Designing a nanobody against Aminobacterium MobB

The target is a molybdopterin-guanine dinucleotide biosynthesis protein B (MobB) domain-containing protein from Aminobacterium, possibly just one domain of it.

Target sequence: MAFVFSVAGLKNSGKTSLCTALIPHLKKEGLKILYIKHTHERIIPSSNTDTGKMLELKVPTVFWGEEGVRIESAKILSLSDFQYKMSYDFDLFLLEGGKELPCPKVWLGSPETCPTFVHGVVAYYNANPQGEDDKGEKDVFFKPGEELLLAKRIAYLCRQSQRGGVSLWVDGQAVPLNAFVSDFLAGGIKGMLSALKKIEHLDKDIDIHISIEKRE

Starting nanobody: QVQLVESGGGLVQAGGSLRLSCAASGSIFTILVGGWYRQAPGKERELVAAIDDNGNTTYADSVKGRFTISRDNAKNTVYLQMNSLKPEDTAVYYCNFLLIEYSGSSEELLRYWGKGTPVTVSS

This is the structural model for those sequences.
């Protein structure tokens, strides 16, 4: 599943400029990136155009030219729909905007400018501290020119989210697993499942739920 | 705990050269980015140069073509070669490592700062 990371901020805070600065660094990390701009503006072409006419008919449309393609749809998608449909070819969805969406984000501006409904902020960019640098070991404030460091943090989070192995919950609580224990459990479970003749596609994600019968 | 030790600063005349070194030691870690910042009196600390674990570099516009950053992974050391120095390069230079620190079965992405090494460029 592709990792979603948002570049969020107030109108005219420089979101597009930061995305433009981050992308070269993120590509050098070997990440296959999909850029997604979340907007409330109209995006559907005029019905006077050929493709606009087809979109009015609720038909997904491709404009196929010698220089590239444009794929258009009037279908409304959720963030989950993007992840489910488009994760195959990408490691990272770099989302511009979407401050209300439930994903990790960098906030453009100081923490005081961030609305209380915004969640998942893991970094701040171009905050205006009065010459005070965060010198702690979890320094999450980034200035213009530090895009390499911010990109490394994003890539680290992306790799952590895509680390193979096992996710474990007991009684609704997540159980932290190190890489060794995760590999051990994944290998053991896949080994047991591979011995069963009716199980196929063990190269796909496997979900296992074990319900313990509660005795009175 | 990781410790950073800077060396190589001092007084130099304009047009001269200095080579800064920063070595990391201590616990078990992997350095993702090594870099140099500088802070002149009355000014904010600024990034001068950085080099990542793939060899990619970034430089402040004011030092491009004059400064070269490099790293020696075997020694956990990052170097800043400063050529054609100007009086406006006068500052305290701080090394900074972005690294993954390992503790038992866990890891954490952290930033460590050196104590700073003064560089003075006289006219």
């Amino acid at each position: 599943m592709a990792f979603v990371f948002s570049v969020a901020g107030l109108k005219n805070s420089g979101k597009t400029s930061l995305c433009t600065a981050l992308i070269p660094h993120l590509k050098k990390e070997g990440l296959k990136i999909l850029y997604i701009k979340h907007t409330h503006e109209r995006i559907i072409p005029s019905s006077n155009t050929d493709t606009g006419k087809m979109l009015e008919l609720k038909v997904p449309t491709v404009f196929w030219g010698e220089e590239g393609v444009r794929i258009e749809s009037a279908k409304i998608l959720s963030l989950s729909d993007f992840q489910y449909k488009m994760s195959y070819d990408f490691d990272l969805f770099l989302l511009e905007g979407g401050k209300e969406l439930p994903c990790p984000k960098v906030w453009l501006g100081s923490p005081e400018t961030c609305p209380t409904f915004v969640h998942g902020v893991v970094a701040y960019y171009n905050a205006n501290p009065q010459g005070e640098d965060d010198k702690g070991e979890k320094d999450v404030f980034f200035k213009p020119g530090e895009e390499l460091l911010l990109a490394k943090r994003i890539a680290y989070l992306c790799r952590q989210s895509q680390r193979g192995g096992v996710s474990l919950w007991v009684d609704g609580q997540a159980v932290p697993l190190n890489a060794f224990v995760s590999d051990f459990l994944a290998g053991g479970i896949k080994g047991m499942l591979s011995a069963l003749k009716k199980i196929e596609h063990l190269d796909k994600d496997i979900d296992i739920h074990i319900s313990i019968e509660k005795r009175e | 705990q990781v410790q950073l030790v800077e060396s190589g600063g001092g007084l130099v005349q304009a047009g001269g050269s200095l080579r800064l070194s920063c070595a990391a030691s201590g616990s078990i870690f992997t350095i993702l980015v090594g870099g140099w910042y500088r802070q002149a009196p009355g000014k904010e600390r600024e990034l001068v140069a950085a080099i990542d674990d793939n060899g990619n570099t970034t430089y402040a516009d004011s030092v491009k073509g004059r400064f070269t950053i490099s790293r020696d992974n075997a020694k956990n050391t990052v170097y800043l070669q400063m050529n054609s120095l100007k009086p406006e390069d006068t500052a305290v230079y701080y090394c900074n490592f972005l690294l993954i620190e390992y503790s038992g079965s866990s890891e954490e992405l952290l930033r460590y700062w050196g104590k700073g090494t003064p560089v003075t460029v006289s006219s």

The site combines a helical surface, including the target's Lys28, Leu148, Leu149, Lys152, Arg153 and Tyr156, with a charged loop carrying Glu137, Lys138 and Asp139. Numbering runs sequentially along each chain, without an antibody scheme. All structures and binding outcomes here are computational estimates, and none has been measured. Each design mutates the reference, the best nanobody so far, beginning with the starting sequence.

Problem: What happens when CDR3 changes asparagine 96 to histidine and arginine 111 to histidine?

Solution: Predicted binding is stronger, and this design becomes the reference. His96 rests against target Leu149, which asparagine only grazed. His111 gives up arginine's salt bridge to target Glu146, but keeps the backbone hydrogen bond with Glu137 and adds one to the backbone of Asp139. Either closer fit could explain the gain.

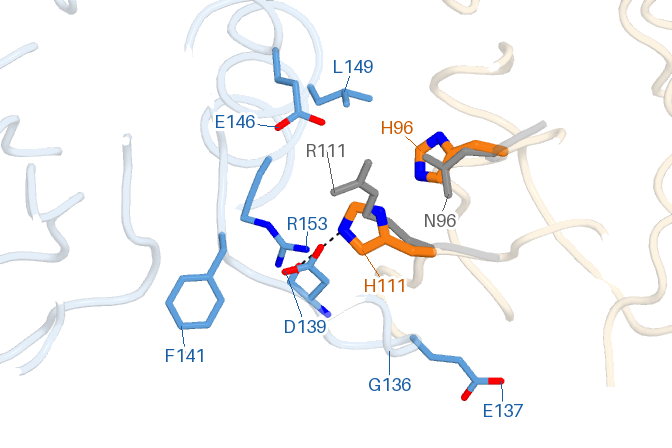
Arginine 111 to histidine and asparagine 96 to histidine near target Glu137, Asp139 and Leu149, with old side chains gray, new ones orange and target residues blue. Throughout, dashed lines are the polar contacts of just the one model drawn; the discussion ignores those that don't recur across predictions.

Problem: How does the nanobody fare with leucine 32 to isoleucine in CDR1 and leucine 110 to valine in CDR3?

Solution: The predicted effect is negative. Ile32 gains packing against target Lys152, but the shorter Val110 no longer reaches target Glu137 and Lys138. The neighboring binder Glu108 also loses its salt bridge to Lys138, suggesting a looser hold on the loop.

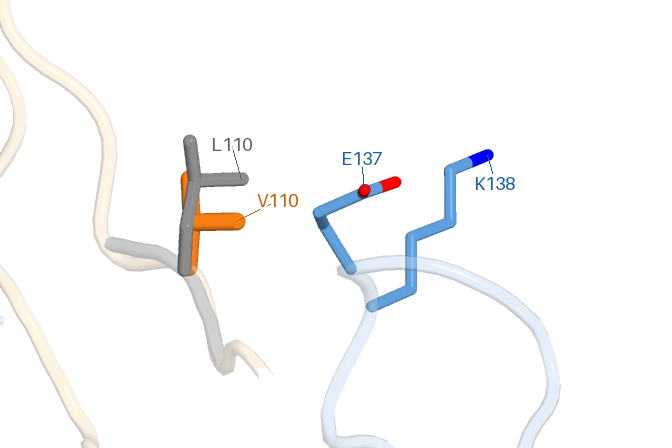
Leucine 110 to valine beside target Glu137 and Lys138.

Problem: What follows from aspartate 52 to isoleucine in CDR2, with histidine 111 to arginine?

Solution: Predicted binding is much weaker. Ile52 still lies against target Leu148 and Lys152 but cannot form aspartate's salt bridge to the lysine, a plausible cost. Arg111 regains target Glu146 while losing the backbone bond with Glu137.

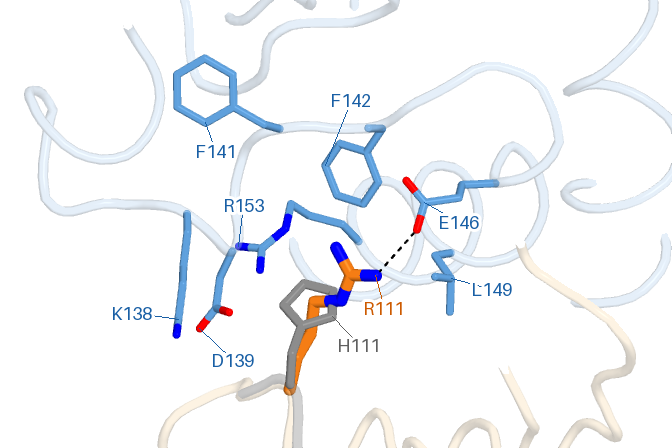
Histidine 111 to arginine near target Asp139 and Glu146.

Problem: What is the effect of aspartate 53 to glutamate in CDR2 and isoleucine 100 to alanine in CDR3?

Solution: The pair is computed to be strongly unfavorable. Glu53 preserves the salt bridge to target Lys152. Ala100, however, loses isoleucine's contact with target Tyr156, so reduced hydrophobic cover of that ring is the likelier cause.

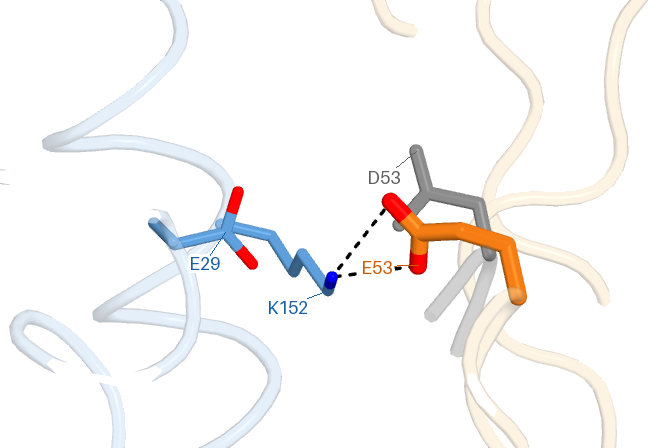
Aspartate 53 to glutamate near target Glu29 and Lys152.

Problem: How do histidine 96 to tyrosine and leucine 109 to methionine, both in CDR3, compare with the reference?

Solution: Predicted binding is weaker. Tyr96 still meets target Leu149, and Met109 still meets target Arg153 and Tyr156, so these contacts do not explain the result. Nearby, binder Leu110 and His111 stop packing against target Glu137, perhaps reflecting a shift in CDR3.

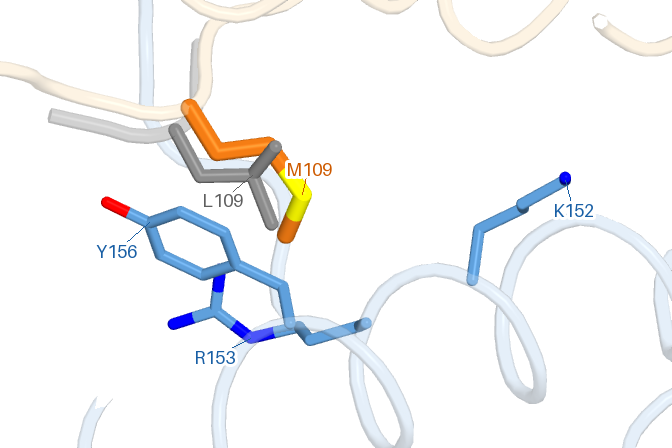
Leucine 109 to methionine beside target Lys152, Arg153 and Tyr156.

Problem: What comes of valine 33 to isoleucine in CDR1, plus histidine 111 to lysine and tyrosine 112 to asparagine in CDR3?

Solution: The predicted effect is strongly negative. Ile33 keeps valine's partners, and Asn112 loses only a glancing contact. Lys111 forms a salt bridge with target Asp139 but drops histidine's hydrogen bonds to the loop backbone. Binder His96 and Leu98 also leave target Leu149, so the damage may be shared between loop and helix.

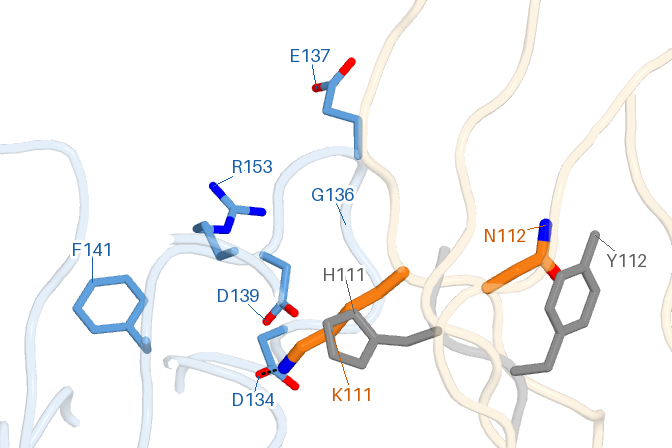
Histidine 111 to lysine and tyrosine 112 to asparagine near target Glu137 and Asp139.

Problem: What if CDR2 takes alanine 50 to lysine and aspartate 53 to alanine?

Solution: Predicted binding is far weaker, and the complex cannot be modelled reliably. In the reference, binder Ala50 just brushes target Leu148, while binder Asp53 pairs with target Lys152. Adding a long, positive side chain and removing an acid probably suits this lysine-bearing surface poorly.

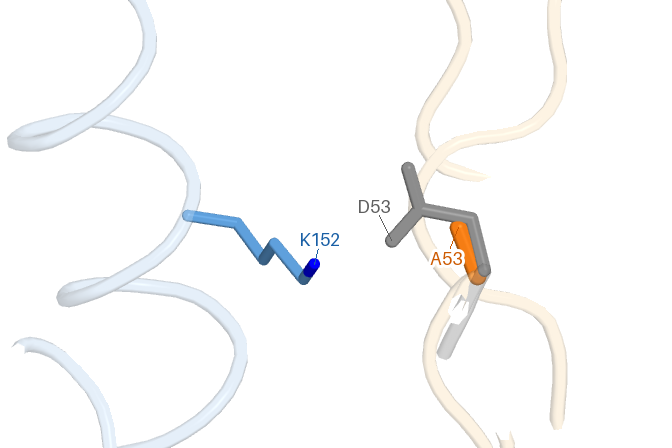
Aspartate 53 to alanine beside target Lys152, overlaid on the reference pose.

Problem: Where do leucine 109 to phenylalanine and leucine 110 to valine leave the design?

Solution: They are computed to be highly unfavorable. Phe109 adds target Lys152 to its existing partners, Arg153 and Tyr156. Val110 again loses the target loop, and binder His111 loses its backbone bond with Glu137. Both designs with Val110 do poorly, which suggests leucine's reach matters, although neither tests it alone.

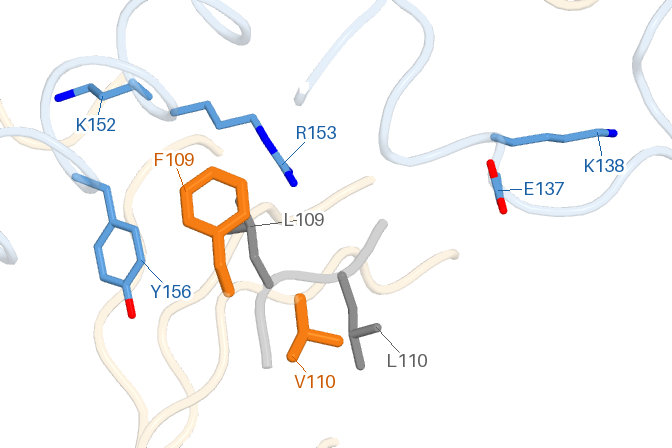
Leucine 109 to phenylalanine and leucine 110 to valine near target Glu137, Lys138, Arg153 and Tyr156.

Problem: What results from leucine 32 to phenylalanine, with glutamate 107 to methionine and histidine 111 to leucine in CDR3?

Solution: The predicted effect is negative. Phe32 gains packing on target Lys152 and Tyr156. Met107, though, loses glutamate's salt bridge to target Arg163 and hydrogen bond to Gln160, while Leu111 loses the bonds to the loop backbone. The added hydrophobic contact apparently cannot replace these polar links.

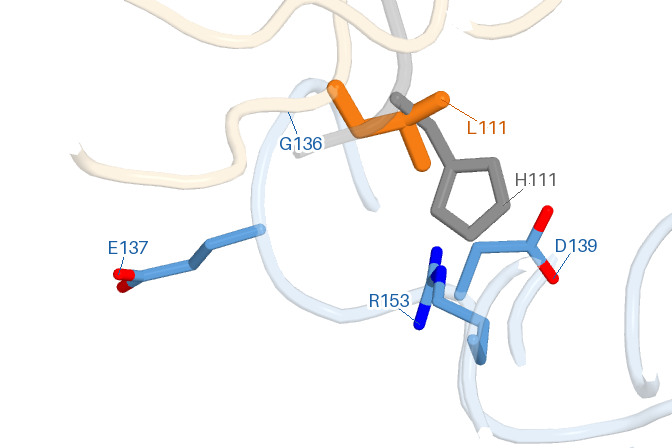
Histidine 111 to leucine near target Glu137 and Asp139.

Problem: What happens with glutamate 107 to methionine and glutamate 108 to leucine?

Solution: Predicted binding is much weaker. Met107 retains only a hydrogen bond from its backbone to target Tyr156, and Leu108 gives up the salt bridge to target Lys138. Removing both acids leaves target Arg163 and Lys138 without these partners, which may loosen this stretch of CDR3.

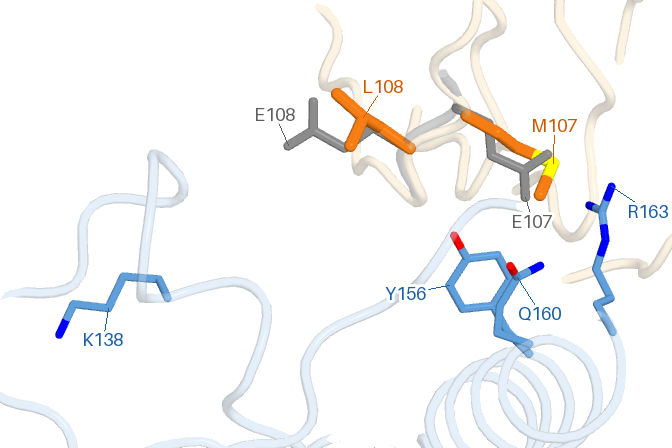
Glutamate 107 to methionine and glutamate 108 to leucine near target Lys138, Tyr156, Gln160 and Arg163.

Problem: How does CDR3 respond to leucine 98 to tyrosine, glutamate 108 to leucine and tyrosine 112 to arginine?

Solution: The combination is computed to be favorable and becomes the reference. Where leucine packed only on target Leu149, the larger Tyr98 also reaches Phe142, Lys152 and Arg153. Arg112 turns a marginal contact with target Glu137 into a salt bridge. Either may drive the gain. Leu108 again forfeits the bridge to target Lys138, so that link appears dispensable here.

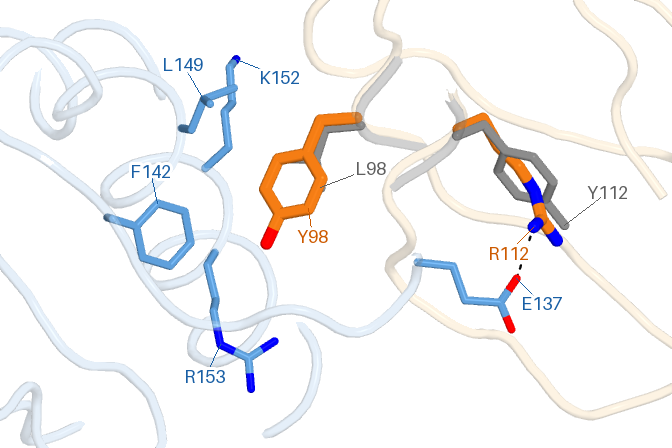
Leucine 98 to tyrosine and tyrosine 112 to arginine among target Glu137, Phe142, Leu149, Lys152 and Arg153.

Problem: What do asparagine 54 to valine and asparagine 56 to aspartate in CDR2 do alongside isoleucine 100 to tyrosine?

Solution: The predicted effect is strongly negative. Val54 loses the hydrogen bond to the backbone of target Lys28, although Asp56 gains a salt bridge to that lysine. Tyr100 still contacts target Tyr156, but binder Glu107 loses its bonds to Tyr156 and Gln160, possibly displaced by the bulkier ring.

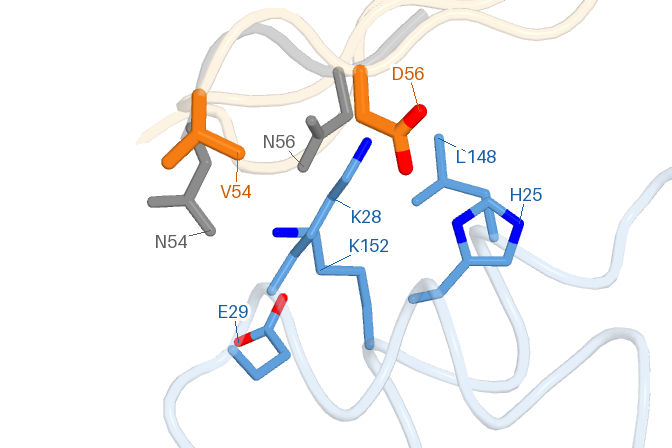
Asparagine 56 to aspartate and asparagine 54 to valine near target His25 and Lys28.

Problem: What is the outcome of leucine 32 to glutamate, aspartate 52 to tyrosine and histidine 111 to lysine?

Solution: Predicted binding is far weaker. Glu32 makes salt bridges to target Lys152 and Arg159, while Tyr52 abandons Lys152 and bonds to target His25. Lys111 moves from target Glu137 and Asp139 toward Phe141 and Phe142. New charge pairs do not seem to compensate for disturbing the established ones and the loop contacts.

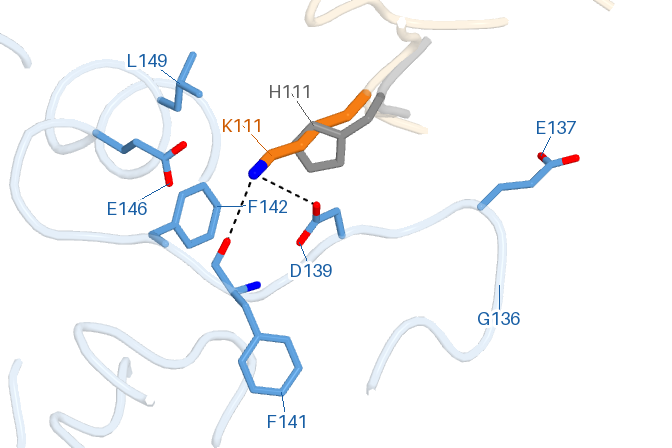
Histidine 111 to lysine near target Glu137, Asp139, Phe141 and Phe142.

Problem: What about tyrosine 98 to glutamate, leucine 108 to phenylalanine and histidine 111 to isoleucine?

Solution: These mutations are computed to be unfavorable. Glu98 trades tyrosine's broad packing for a salt bridge with target Arg153. Phe108 finds no stable partner, and Ile111 scarcely meets the target. Lost surface contact at binder positions 98 and 111 is a reasonable explanation.

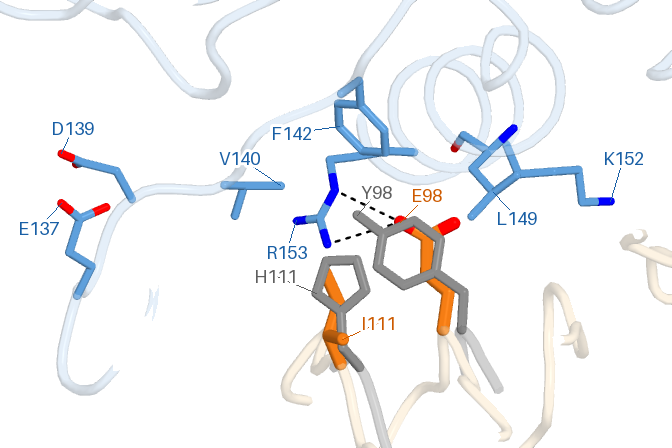
Tyrosine 98 to glutamate and histidine 111 to isoleucine near target Asp139, Phe142, Leu149 and Arg153.

Problem: What follows from threonine 58 to asparagine in CDR2 and histidine 111 to arginine?

Solution: Predicted binding is essentially unchanged, so the reference stays. Binder position 58 is peripheral with either residue. Arg111 loses target Glu137 but hydrogen-bonds to Asp139 and Phe141 and forms a salt bridge with Glu146. Its tolerance here suggests that Ile52 was the main liability in the earlier pairing, although the reference has since changed.

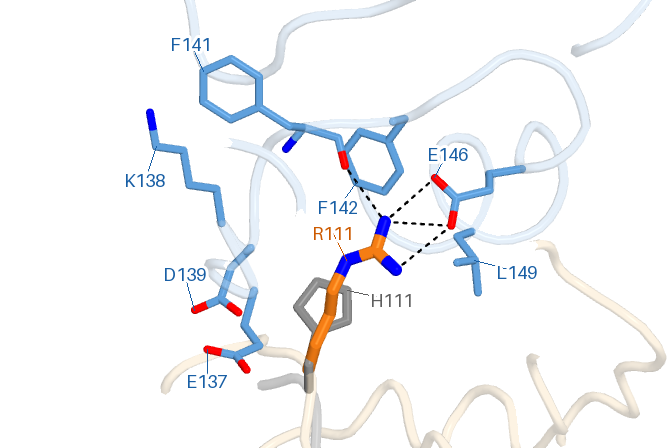
Histidine 111 to arginine near target Glu137, Asp139, Phe141 and Glu146.

Problem: How does the design fare with valine 33 to tyrosine and tyrosine 98 to arginine?

Solution: The predicted effect is strongly negative, and no dependable binding arrangement emerges. In the reference, binder Val33 and Tyr98 both sit against target Leu149 and Lys152. A ring at 33 may crowd that space, while Arg98 would bring positive charge toward target Lys152 and Arg153.

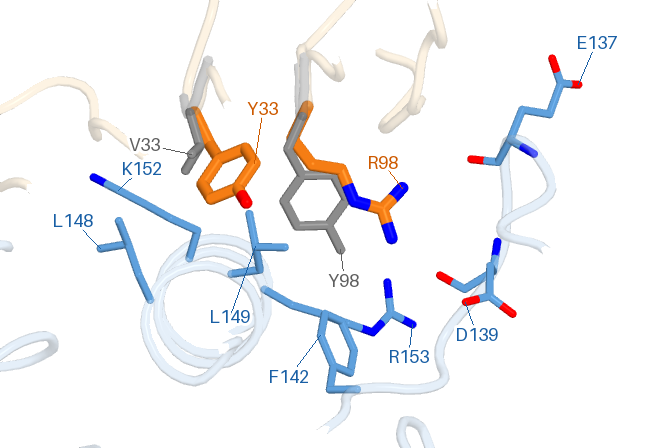
Tyrosine 98 to arginine and valine 33 to tyrosine near target Leu149, Lys152 and Arg153, overlaid on the reference pose.

The best design overall carries asparagine 96 to histidine, leucine 98 to tyrosine, glutamate 108 to leucine, arginine 111 to histidine and tyrosine 112 to arginine. Its interface is modelled with confidence, and its predicted binding is stronger than the starting nanobody's.

Final nanobody: QVQLVESGGGLVQAGGSLRLSCAASGSIFTILVGGWYRQAPGKERELVAAIDDNGNTTYADSVKGRFTISRDNAKNTVYLQMNSLKPEDTAVYYCHFYLIEYSGSSELLLHRWGKGTPVTVSS

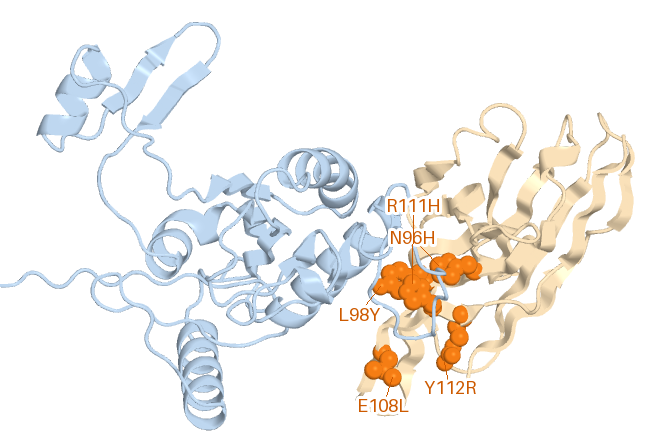
The final complex, with the target pale blue, the nanobody pale orange and side chains that differ from the start as orange spheres.

Against the target helix spanning Leu148 to Tyr156, the predictions favor close packing from the binder: compact Val33, His96, aromatic Tyr98, and aliphatic Ile100 and Leu109. Around this patch they favor binder acids, with Asp52 and Asp53 facing target Lys152 and Glu107 facing target Gln160 and Arg163. Along the target loop, they favor leucine's reach at binder position 110, histidine or arginine at 111 to bond with the backbone, and a positive residue at 112 opposite target Glu137.

Because the mutations came in groups, these preferences are inferences. The predictions advise against removing the acids at binder positions 52, 53 and 107, shortening 100 or 110, enlarging 33, putting charge at 98, or placing lysine or an aliphatic residue at 111.